# Mutating a minibinder against a DUF3127 protein

The target is a DUF3127 domain-containing protein from Bacteroidota.

Target sequence: MALSVKGKVDQILKPESGVSRAGKEWSKQEFVIETDEQYPRKVCFTLFGDKVDLVKGLSAGEEVDVSFNLESREYNGRWFHNINAWKIDKVSADGNLPEPPPEFGMDDIPPEPSEDSAGDLPF

Starting binder sequence: DESDENLLYYAAEYFIQYGEFPFSKRELRELARDRRIRRRVFRRMRRRYGERARPYFEMFLEALQ

Predicted starting complex, target first:
Amino acid sequence: MALSVKGKVDQILKPESGVSRAGKEWSKQEFVIETDEQYPRKVCFTLFGDKVDLVKGLSAGEEVDVSFNLESREYNGRWFHNINAWKIDKVSADGNLPEPPPEFGMDDIPPEPSEDSAGDLPF
Amino acid sequence: DESDENLLYYAAEYFIQYGEFPFSKRELRELARDRRIRRRVFRRMRRRYGERARPYFEMFLEALQ
């Protein structure tokens, strides 16, 4: 089942890592988002091993879309619920692209639909 | 010793999330034989999971057998 949730990164917690007695590396990292809803909610995700790379380059305040699975397991009549993130997409990345070239004389700024040619506004 | 505590704690959390062991059962059983390590891991789990720590840790240890 493919689920996702949009939100803003609230915090990225400290990574933890180490090496097993057999020499295998391990790593863990948690992050929290605040959902993009009328009544925002906080969601904490725990990443293990390779999945720690999902938050590489991510910063608090960024808008993201987190893909996750829900899973529950039962033990002695009690249910335990997990939220397993497997993909993080940055939502605002395109919004930060350099602005289009001026064509110069334009018109406005409509977007250009393409990228690229040469214009150069200072920031 | 702290390395051993961190290793067993990581494995317990991994098991809670995935139902699998991140390292060999033999290695984890050896770590779990030490009562001091089990007690430190449990205390650490209690700080994170509160009253749920005991059933989580018991589930992990039972699966290790």
């Amino acid at each position: 089942m493919a689920l996702s949730v949009k939100g803003k990164v609230d915090q990225i917690l400290k990574p933890e890592s180490g090496v097993s007695r057999a020499g295998k590396e391990w790593s863990k990292q948690e992050f929290v988002i605040e959902t993009d809803e009328q009544y925002p909610r906080k969601v904490c995700f725990t990443l293990f091993g390779d999945k720690v790379d999902l938050v590489k380059g991510l910063s608090a305040g960024e808008e993201v879309d987190v893909s996750f699975n829900l899973e529950s397991r039962e033990y002695n009549g009690r249910w335990f619920h997990n939220i397993n993130a497997w993909k993080i997409d940055k939502v605002s990345a395109d919004g930060n692209l350099p602005e289009p070239p001026p064509e110069f004389g334009m018109d406005d700024i409509p977007p250009e639909p393409s990228e690229d040619s040469a214009g150069d506004l200072p920031f | 010793d702290e390395s051993d505590e961190n290793l067993l704690y990581y494995a317990a959390e991994y098991f809670i999330q995935y139902g699998e062991f991140p390292f060999s059962k033999r290695e984890l059983r050896e770590l779990a034989r030490d009562r001091r390590i089990r007690r430190r891991v449990f205390r650490r789990m209690r700080r994170r999971y509160g009253e749920r720590a005991r059933p989580y840790f018991e589930m992990f240890l039972e699966a290790l057998q």

All structures and binding effects described here are computed, not measured.

Step 1. When Q17Y, Y18D and E27W are introduced into the starting design, predicted binding is greatly weakened, and the start remains the incumbent. In its first helix, Q17 hydrogen-bonds to target N84 and the T46 backbone, and joins binder Y18 against target F48. Binder E27, in the second helix, bonds to the backbone of target R21 and A22. Bulky rings may suit these polar sites poorly, but the variant cannot be placed reliably, and no single mutation can be blamed.

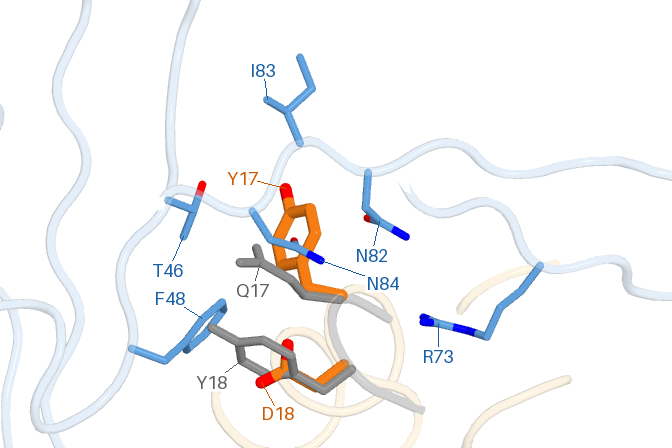
Q17Y and Y18D overlaid on the earlier pose near target T46, F48 and N84, with old side chains gray, new ones orange and target residues blue. Only one of the repeated predictions is pictured each time, with dashes for its possible hydrogen bonds; the text goes by what most predictions agree on, which may be fewer bonds.

Step 2. Relative to the incumbent, the Y10F, F23V variant is predicted to bind worse and is set aside. Binder F10 still lies against target W26, K28 and F48, but lacks the hydroxyl that bonds to the target S27 backbone. In the binder's loop, F23 covers target S20, K24 and W26, whereas the smaller valine reaches only K24. Either loss could matter.

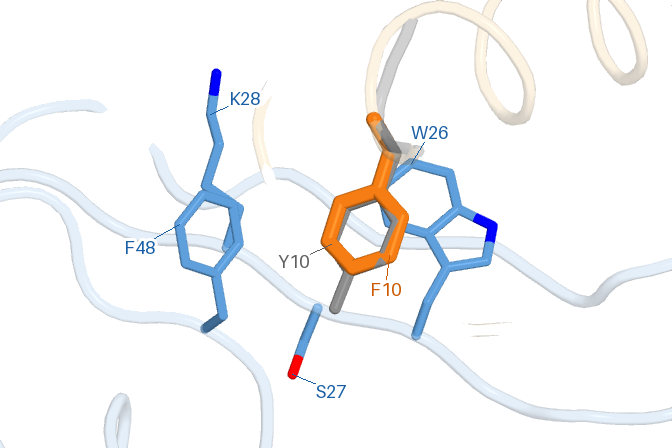
Y10F beside target W26, S27, K28 and F48, with the old binder overlaid on the new pose.

Step 3. For the D4E, E62D variant, predicted binding is about the same, and the incumbent stays. Binder residue 4 keeps its salt bridge to target R21, and residue 62, in the fourth helix, still touches and hydrogen-bonds to target Y75. Both sites seem to tolerate a small change in the length of an acidic side chain.

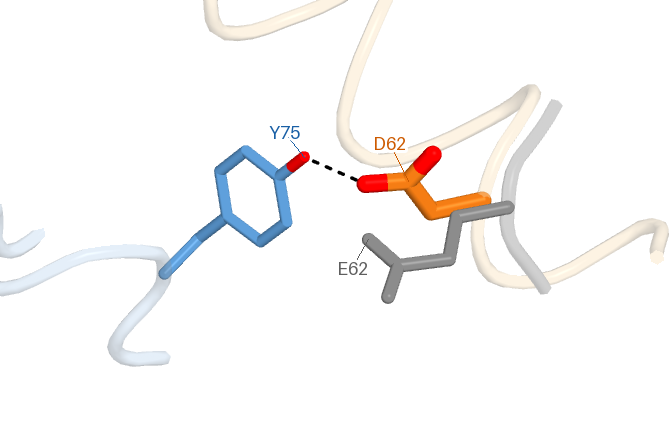
E62D beside target Y75.

Step 4. When D4E and L31R are introduced, modelled binding is weakened, and neither is kept. Binder E4 again pairs with target R21. Position 31, in the second helix, now sets a positive charge beside that arginine in place of a neutral leucine, and binder E27 no longer rests against it. Since D4E appears tolerated in step 3, charge repulsion is the likelier cause.

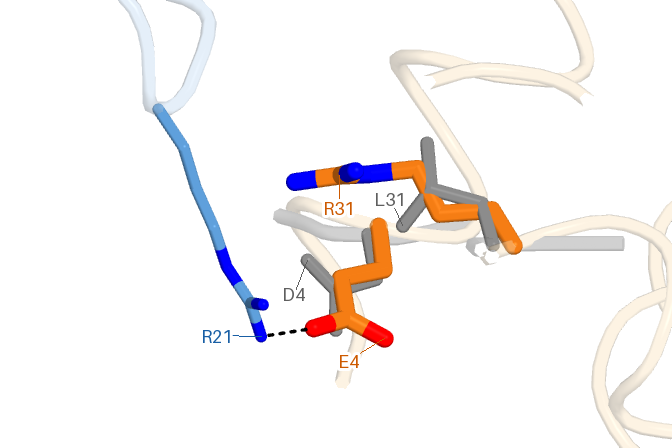
L31R and D4E around target R21.

Step 5. Relative to the incumbent, the Y10H, Q17W variant is expected to bind far worse and is dropped. It has no dependable pose, so only the old contacts offer clues. Histidine would present a smaller, more polar ring to target W26 and F48, while tryptophan might crowd the site where glutamine bonds to target T46 and N84.

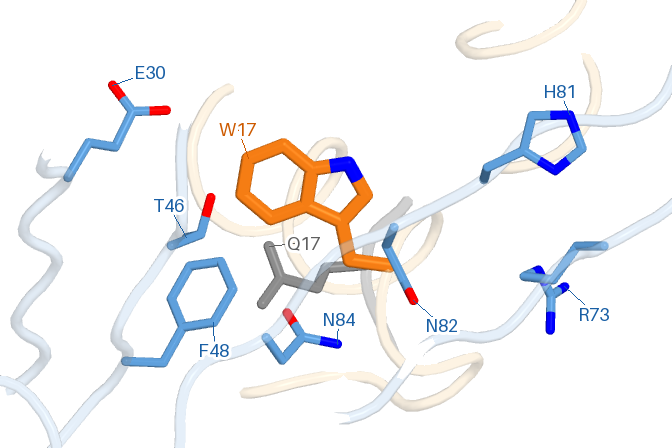
Q17W among target T46, F48, R73 and N84.

Step 6. For the Y14A, Y18H variant, computed binding deteriorates sharply, and the incumbent stands. The original tyrosines sit a helical turn apart, both against target F48. Removing one ring and shrinking the other plausibly uncovers this hydrophobic surface, although the new complex is too uncertain to confirm it.

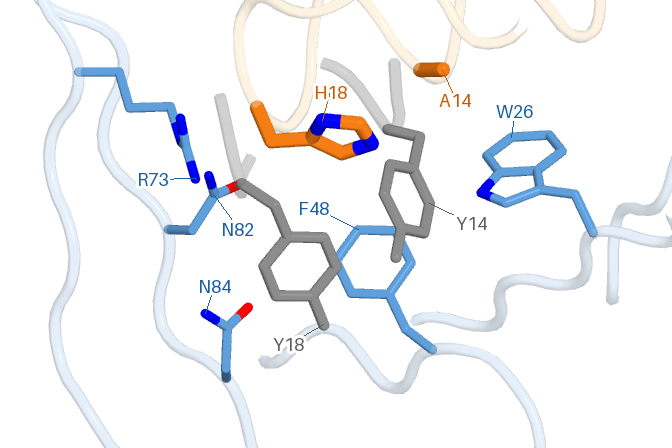
Y18H and Y14A near target W26, F48 and N84.

Step 7. When N6R and R48K are introduced, predicted binding is improved, and the variant becomes the incumbent. Binder R6 keeps the contact with target W26 and adds a hydrogen bond to the target S17 backbone. In the third helix, K48 behaves much like the arginine before it, pairing with target E30 while close to the like charge of target K28. The longer reach of R6 may explain the gain, but the mutations are not tested separately.

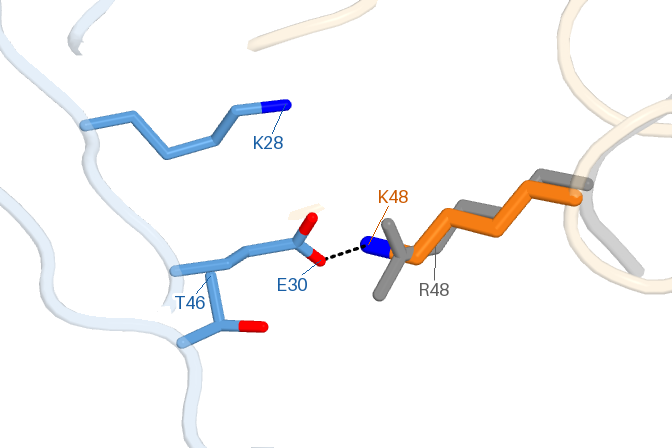
R48K near target K28, E30 and T46.

Step 8. Relative to the new incumbent, the Y10W, I16E variant is predicted to bind far worse and is discarded. No trustworthy arrangement emerges. Tryptophan may be too large for the tyrosine's place among target W26, K28 and F48. Binder I16 bonds to target R73 and N82 through its backbone, so its contacts do not show what an acidic side chain would cost.

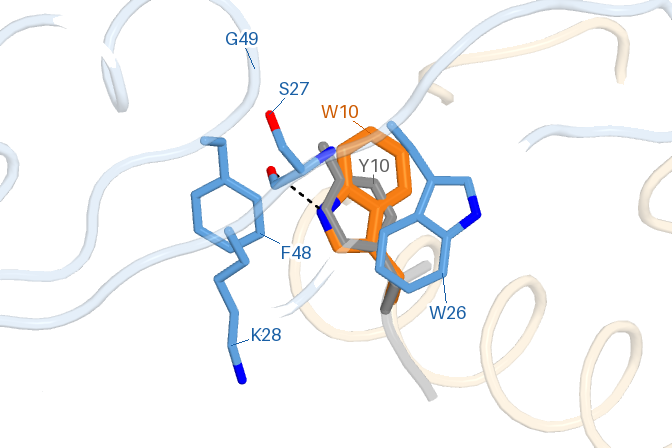
Y10W beside target W26, K28 and F48.

Step 9. For the Y10G, Q17M, E20R variant, predicted binding falls steeply, with no reliable pose, and the incumbent holds. Glycine removes the ring facing target W26 and tends to loosen helices. Methionine cannot reproduce glutamine's side-chain hydrogen bonds to target T46 and N84. Binder E20, in a loop, has no persistent partner on the target, so the effect of reversing its charge is unclear.

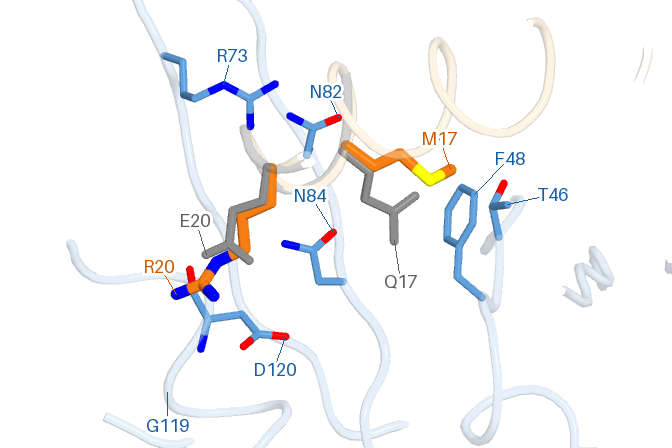
Q17M and E20R overlaid on the earlier pose, with target T46, F48, N84 and D120.

Step 10. When D4N, I16V and Y18R are introduced, computed binding is weakened, and the variant is not retained. Neutral N4 gives up the salt bridge to target R21. Binder V16 preserves the backbone bonds to target R73 and N82, and binder R18 still meets target F48, but Q17 between them loses its hydrogen bonds to target T46 and N84. The cost may therefore lie partly at an unmutated neighbour.

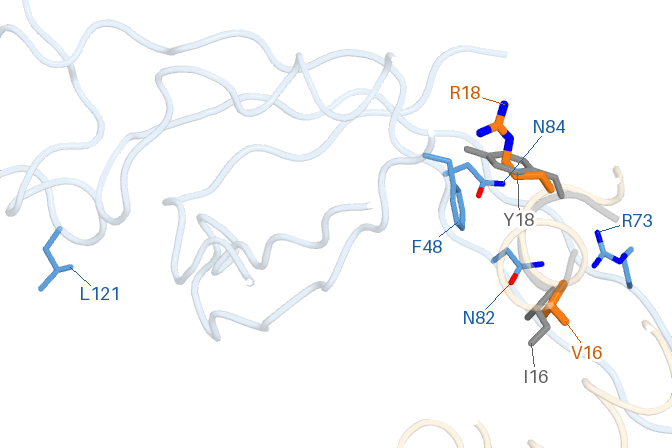
Y18R and I16V near target F48, R73, N82 and N84.

Step 11. Relative to the incumbent, the Y14F, I16Y, E27H variant is expected to bind worse and is passed over. Binder F14 stays on target F48, and Y16 adds contact with target F80 and N82. Binder H27, however, lacks glutamate's hydrogen bonds to the backbone of target R21 and A22. Binder L31 also slips off target R21, and binder E13 loses packing against target K28. The added aromatic surface apparently fails to offset these losses.

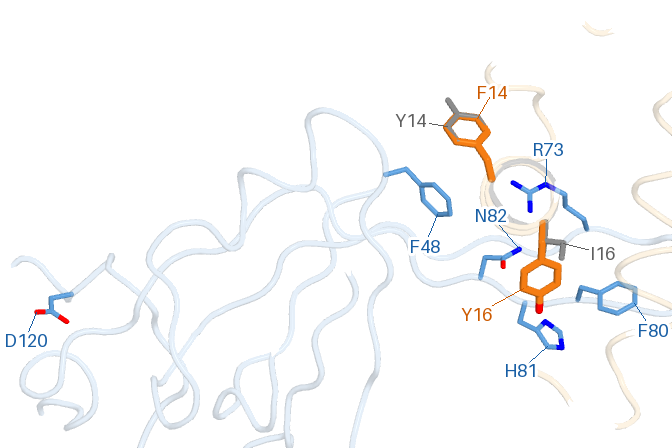
I16Y and Y14F with target F48, R73, F80 and N82.

Step 12. For the Y14V, I16H variant, modelled binding persists essentially unchanged, so the incumbent is kept. Valine still touches target F48, suggesting that position 14 does not require a ring. Binder H16 retains the backbone bonds and adds a side-chain hydrogen bond to target N82. Other contacts shift, with binder M59 reaching target F80, but the additions bring no clear net benefit.

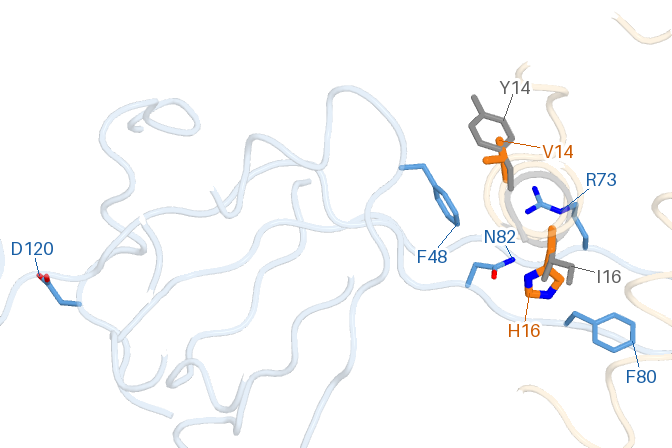
I16H and Y14V with target F48, R73, F80 and N82.

Step 13. When L7E, Y10F and I16V are introduced, predicted binding is improved, and all are carried forward. Binder E7 keeps leucine's contact with target S20 and adds a hydrogen bond to the target R21 backbone, while the binder's own E30 gains a salt bridge to that arginine. F10 loses the bond to target S27 but keeps most of its packing, and V16 keeps its backbone bonds. Closer engagement of target R21 is a plausible explanation. Y10F and I16V also occur in steps 2 and 10, where their companion mutations now look more suspect.

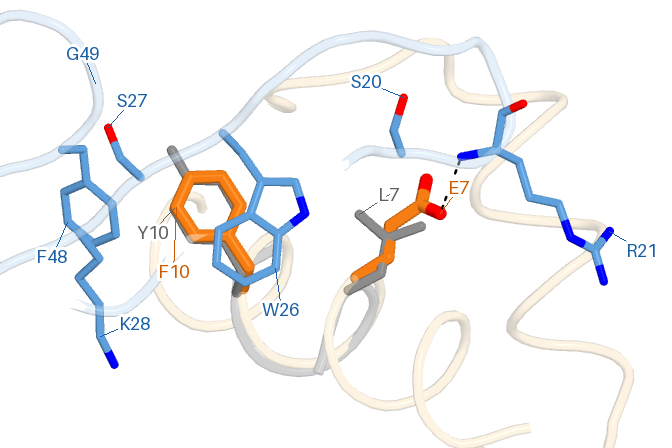
Y10F and L7E beside target S20, R21, W26 and F48.

Step 14. Relative to this incumbent, the S3A, R6N, F10Y variant is predicted to bind about the same and is not adopted. Binder S3 only grazes target V19, so alanine gives up little. N6 loses the hydrogen bond to the target S17 backbone, while Y10 gains bonds to the backbone of target S27 and G49. These effects may cancel, or each may be small.

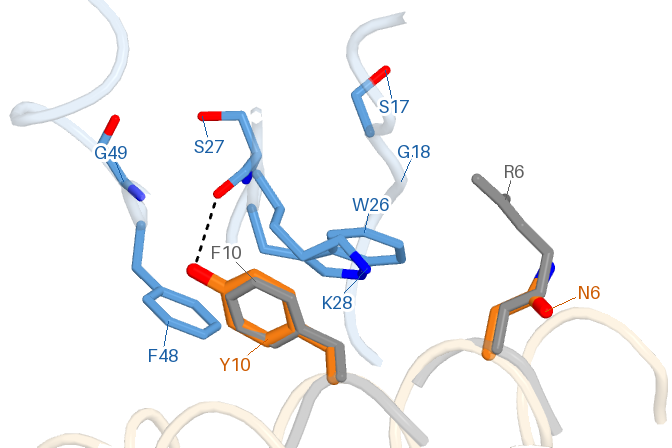
F10Y and R6N with target S17, W26, S27 and G49.

Step 15. For the E7L, F15Q, E62Q variant, computed binding deteriorates greatly, and the incumbent remains. Binder L7 touches target S20 and W26 but loses the bond to the R21 backbone. Q62 still hydrogen-bonds to target Y75 but no longer lies against it. Q15 keeps its backbone bond to target R73, while that of binder Q17 moves from target R73 to N82. These modest shifts do not fully explain so large a drop, and F15 may also support the binder's fold.

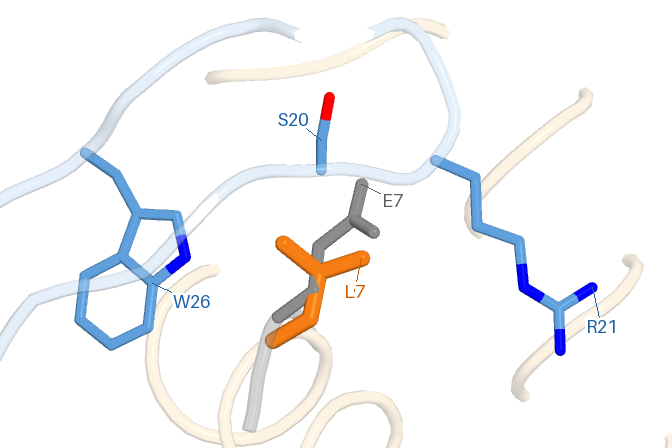
E7L beside target S20, R21 and W26.

Step 16. When E7Y, E27L and Y56R are introduced, predicted binding is severely weakened, and none is kept. The variant lacks the glutamates that bond to the target R21 backbone, and a charged side chain replaces the fourth-helix ring resting on target F80. Any of these could contribute, and the pose is too uncertain to reveal new contacts.

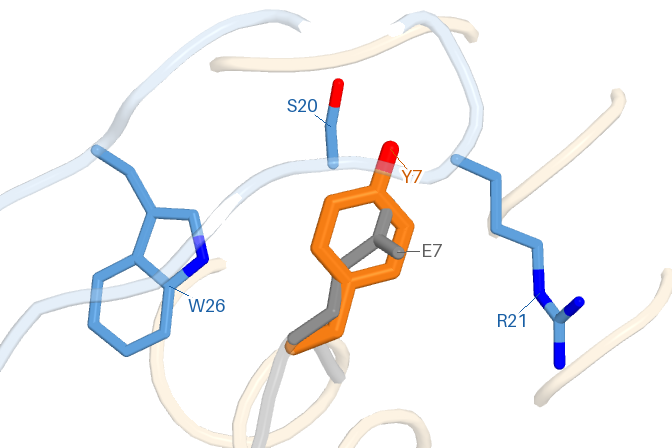
E7Y beside target S20, R21 and W26.

Step 17. Relative to the incumbent, the E13V, Y18E, L31I variant is predicted to bind better and takes its place. Binder V13 gives up a salt bridge to target K28 but stays against target F48, as does binder E18, which loses tyrosine's contact with target N84. I31 keeps the contact with target R21, though binder E27 loses its bond to target A22. Binder R44 and K48 are no longer close to target K28, and K48 gains a hydrogen bond to target T46. Reduced repulsion and a nonpolar residue at 13 may outweigh the losses.

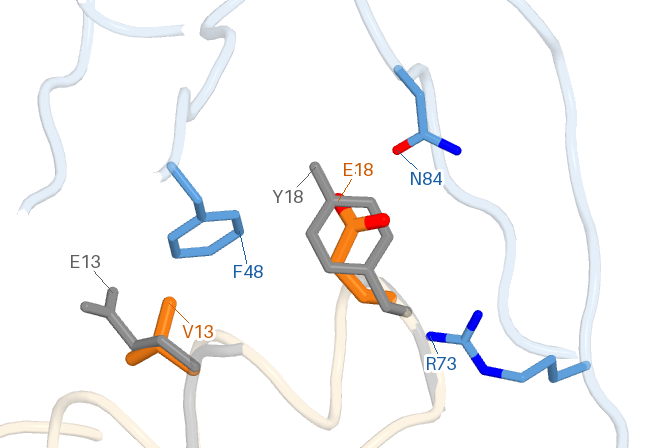
Y18E and E13V near target F48, R73 and N84, with the old binder overlaid on the new pose.

Step 18. For the R6N, E7A, F10A variant, modelled binding deteriorates steeply, and the incumbent is retained. The shorter side chains at 6 and 7 lose their bonds to the backbone of target S17 and R21. Binder A10 touches target W26 but no longer reaches K28 or F48, and binder E18 also leaves target F48. New hydrogen bonds from binder Q17 and E27 apparently cannot make up for this thinning of the first helix's binding face.

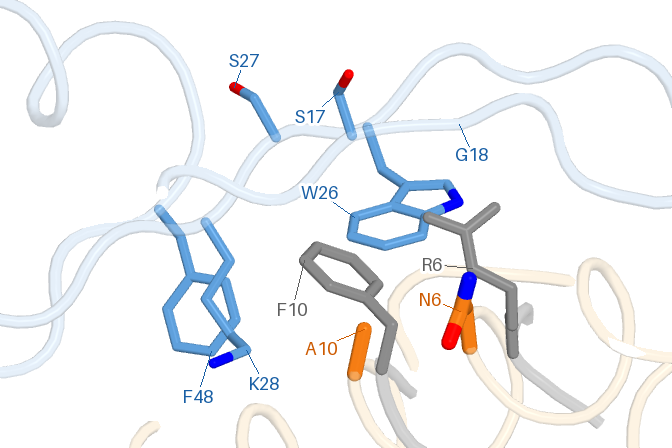
F10A and R6N with target S17, W26, K28 and F48.

Step 19. When F10Y and E27V are introduced, predicted binding is greatly weakened, and the incumbent stays. Binder Y10 regains its bond to the target S27 backbone. Binder V27 still touches target R21 but has no carboxylate to bond to its backbone. Because tyrosine at 10 is tolerated in step 14 and in earlier incumbents, E27V is the likelier cause, though it is not tested alone.

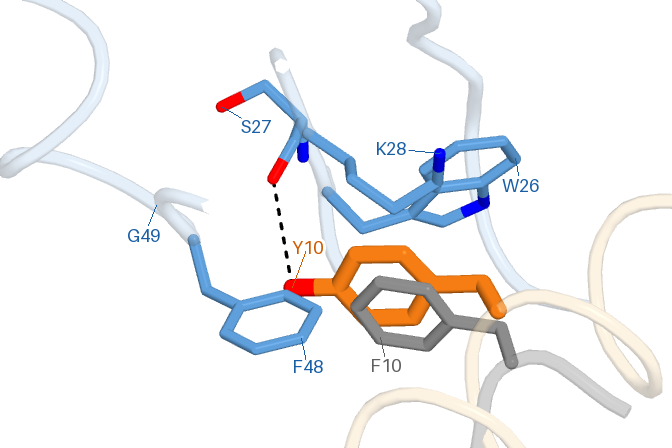
F10Y beside target W26, S27, K28 and F48.

The best design overall comes from step 17 and is predicted to bind far better than the start, with a confidently modelled interface. It carries N6R, L7E, Y10F, E13V, I16V, Y18E, L31I and R48K.

Final binder sequence: DESDERELYFAAVYFVQEGEFPFSKRELREIARDRRIRRRVFRRMRRKYGERARPYFEMFLEALQ

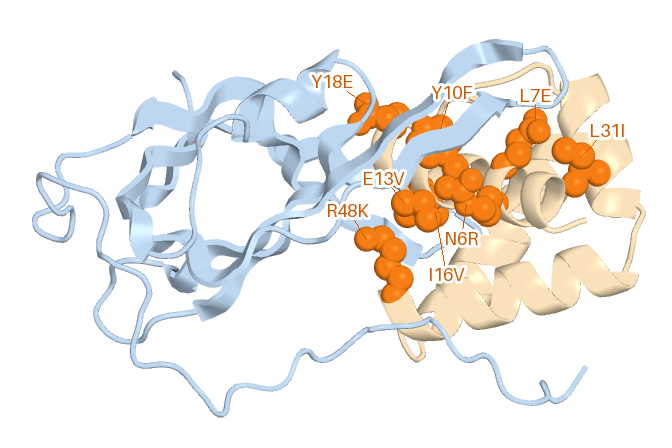
The whole final complex, with the target pale blue, the binder pale orange and side chains that differ from the start as orange spheres.

The predictions favor a first helix that covers target W26 and F48, although mutations made in groups leave each positional preference an inference. Binder position 10 suits phenylalanine or tyrosine, supported by F23 in the loop. Around target F48, valine serves at 13, tyrosine or valine at 14, and tyrosine or glutamate at 18. Glutamine is favored at 17, where it bonds to the target T46 backbone, and every variant replacing it fares far worse. Positions 15 and 16 engage target R73 through their backbone. Position 16 accepts isoleucine, valine or histidine, while F15 is safest retained.

Around target R21, the predictions favor acidic residues at binder positions 4, 7, 27 and 30, with leucine or isoleucine at 31. Every variant lacking binder E27 is predicted to bind less well. At the edges, the favored design sets R6 against target W26 and the S17 backbone, pairs R44 and K48 with target E16 and E30, and covers target F80 and Y75 with Y56, M59 and E62. The changes to avoid are a positive charge beside target R21, removal of the acids around it, replacement of binder Q17, and a tiny, oversized or more polar side chain at position 10.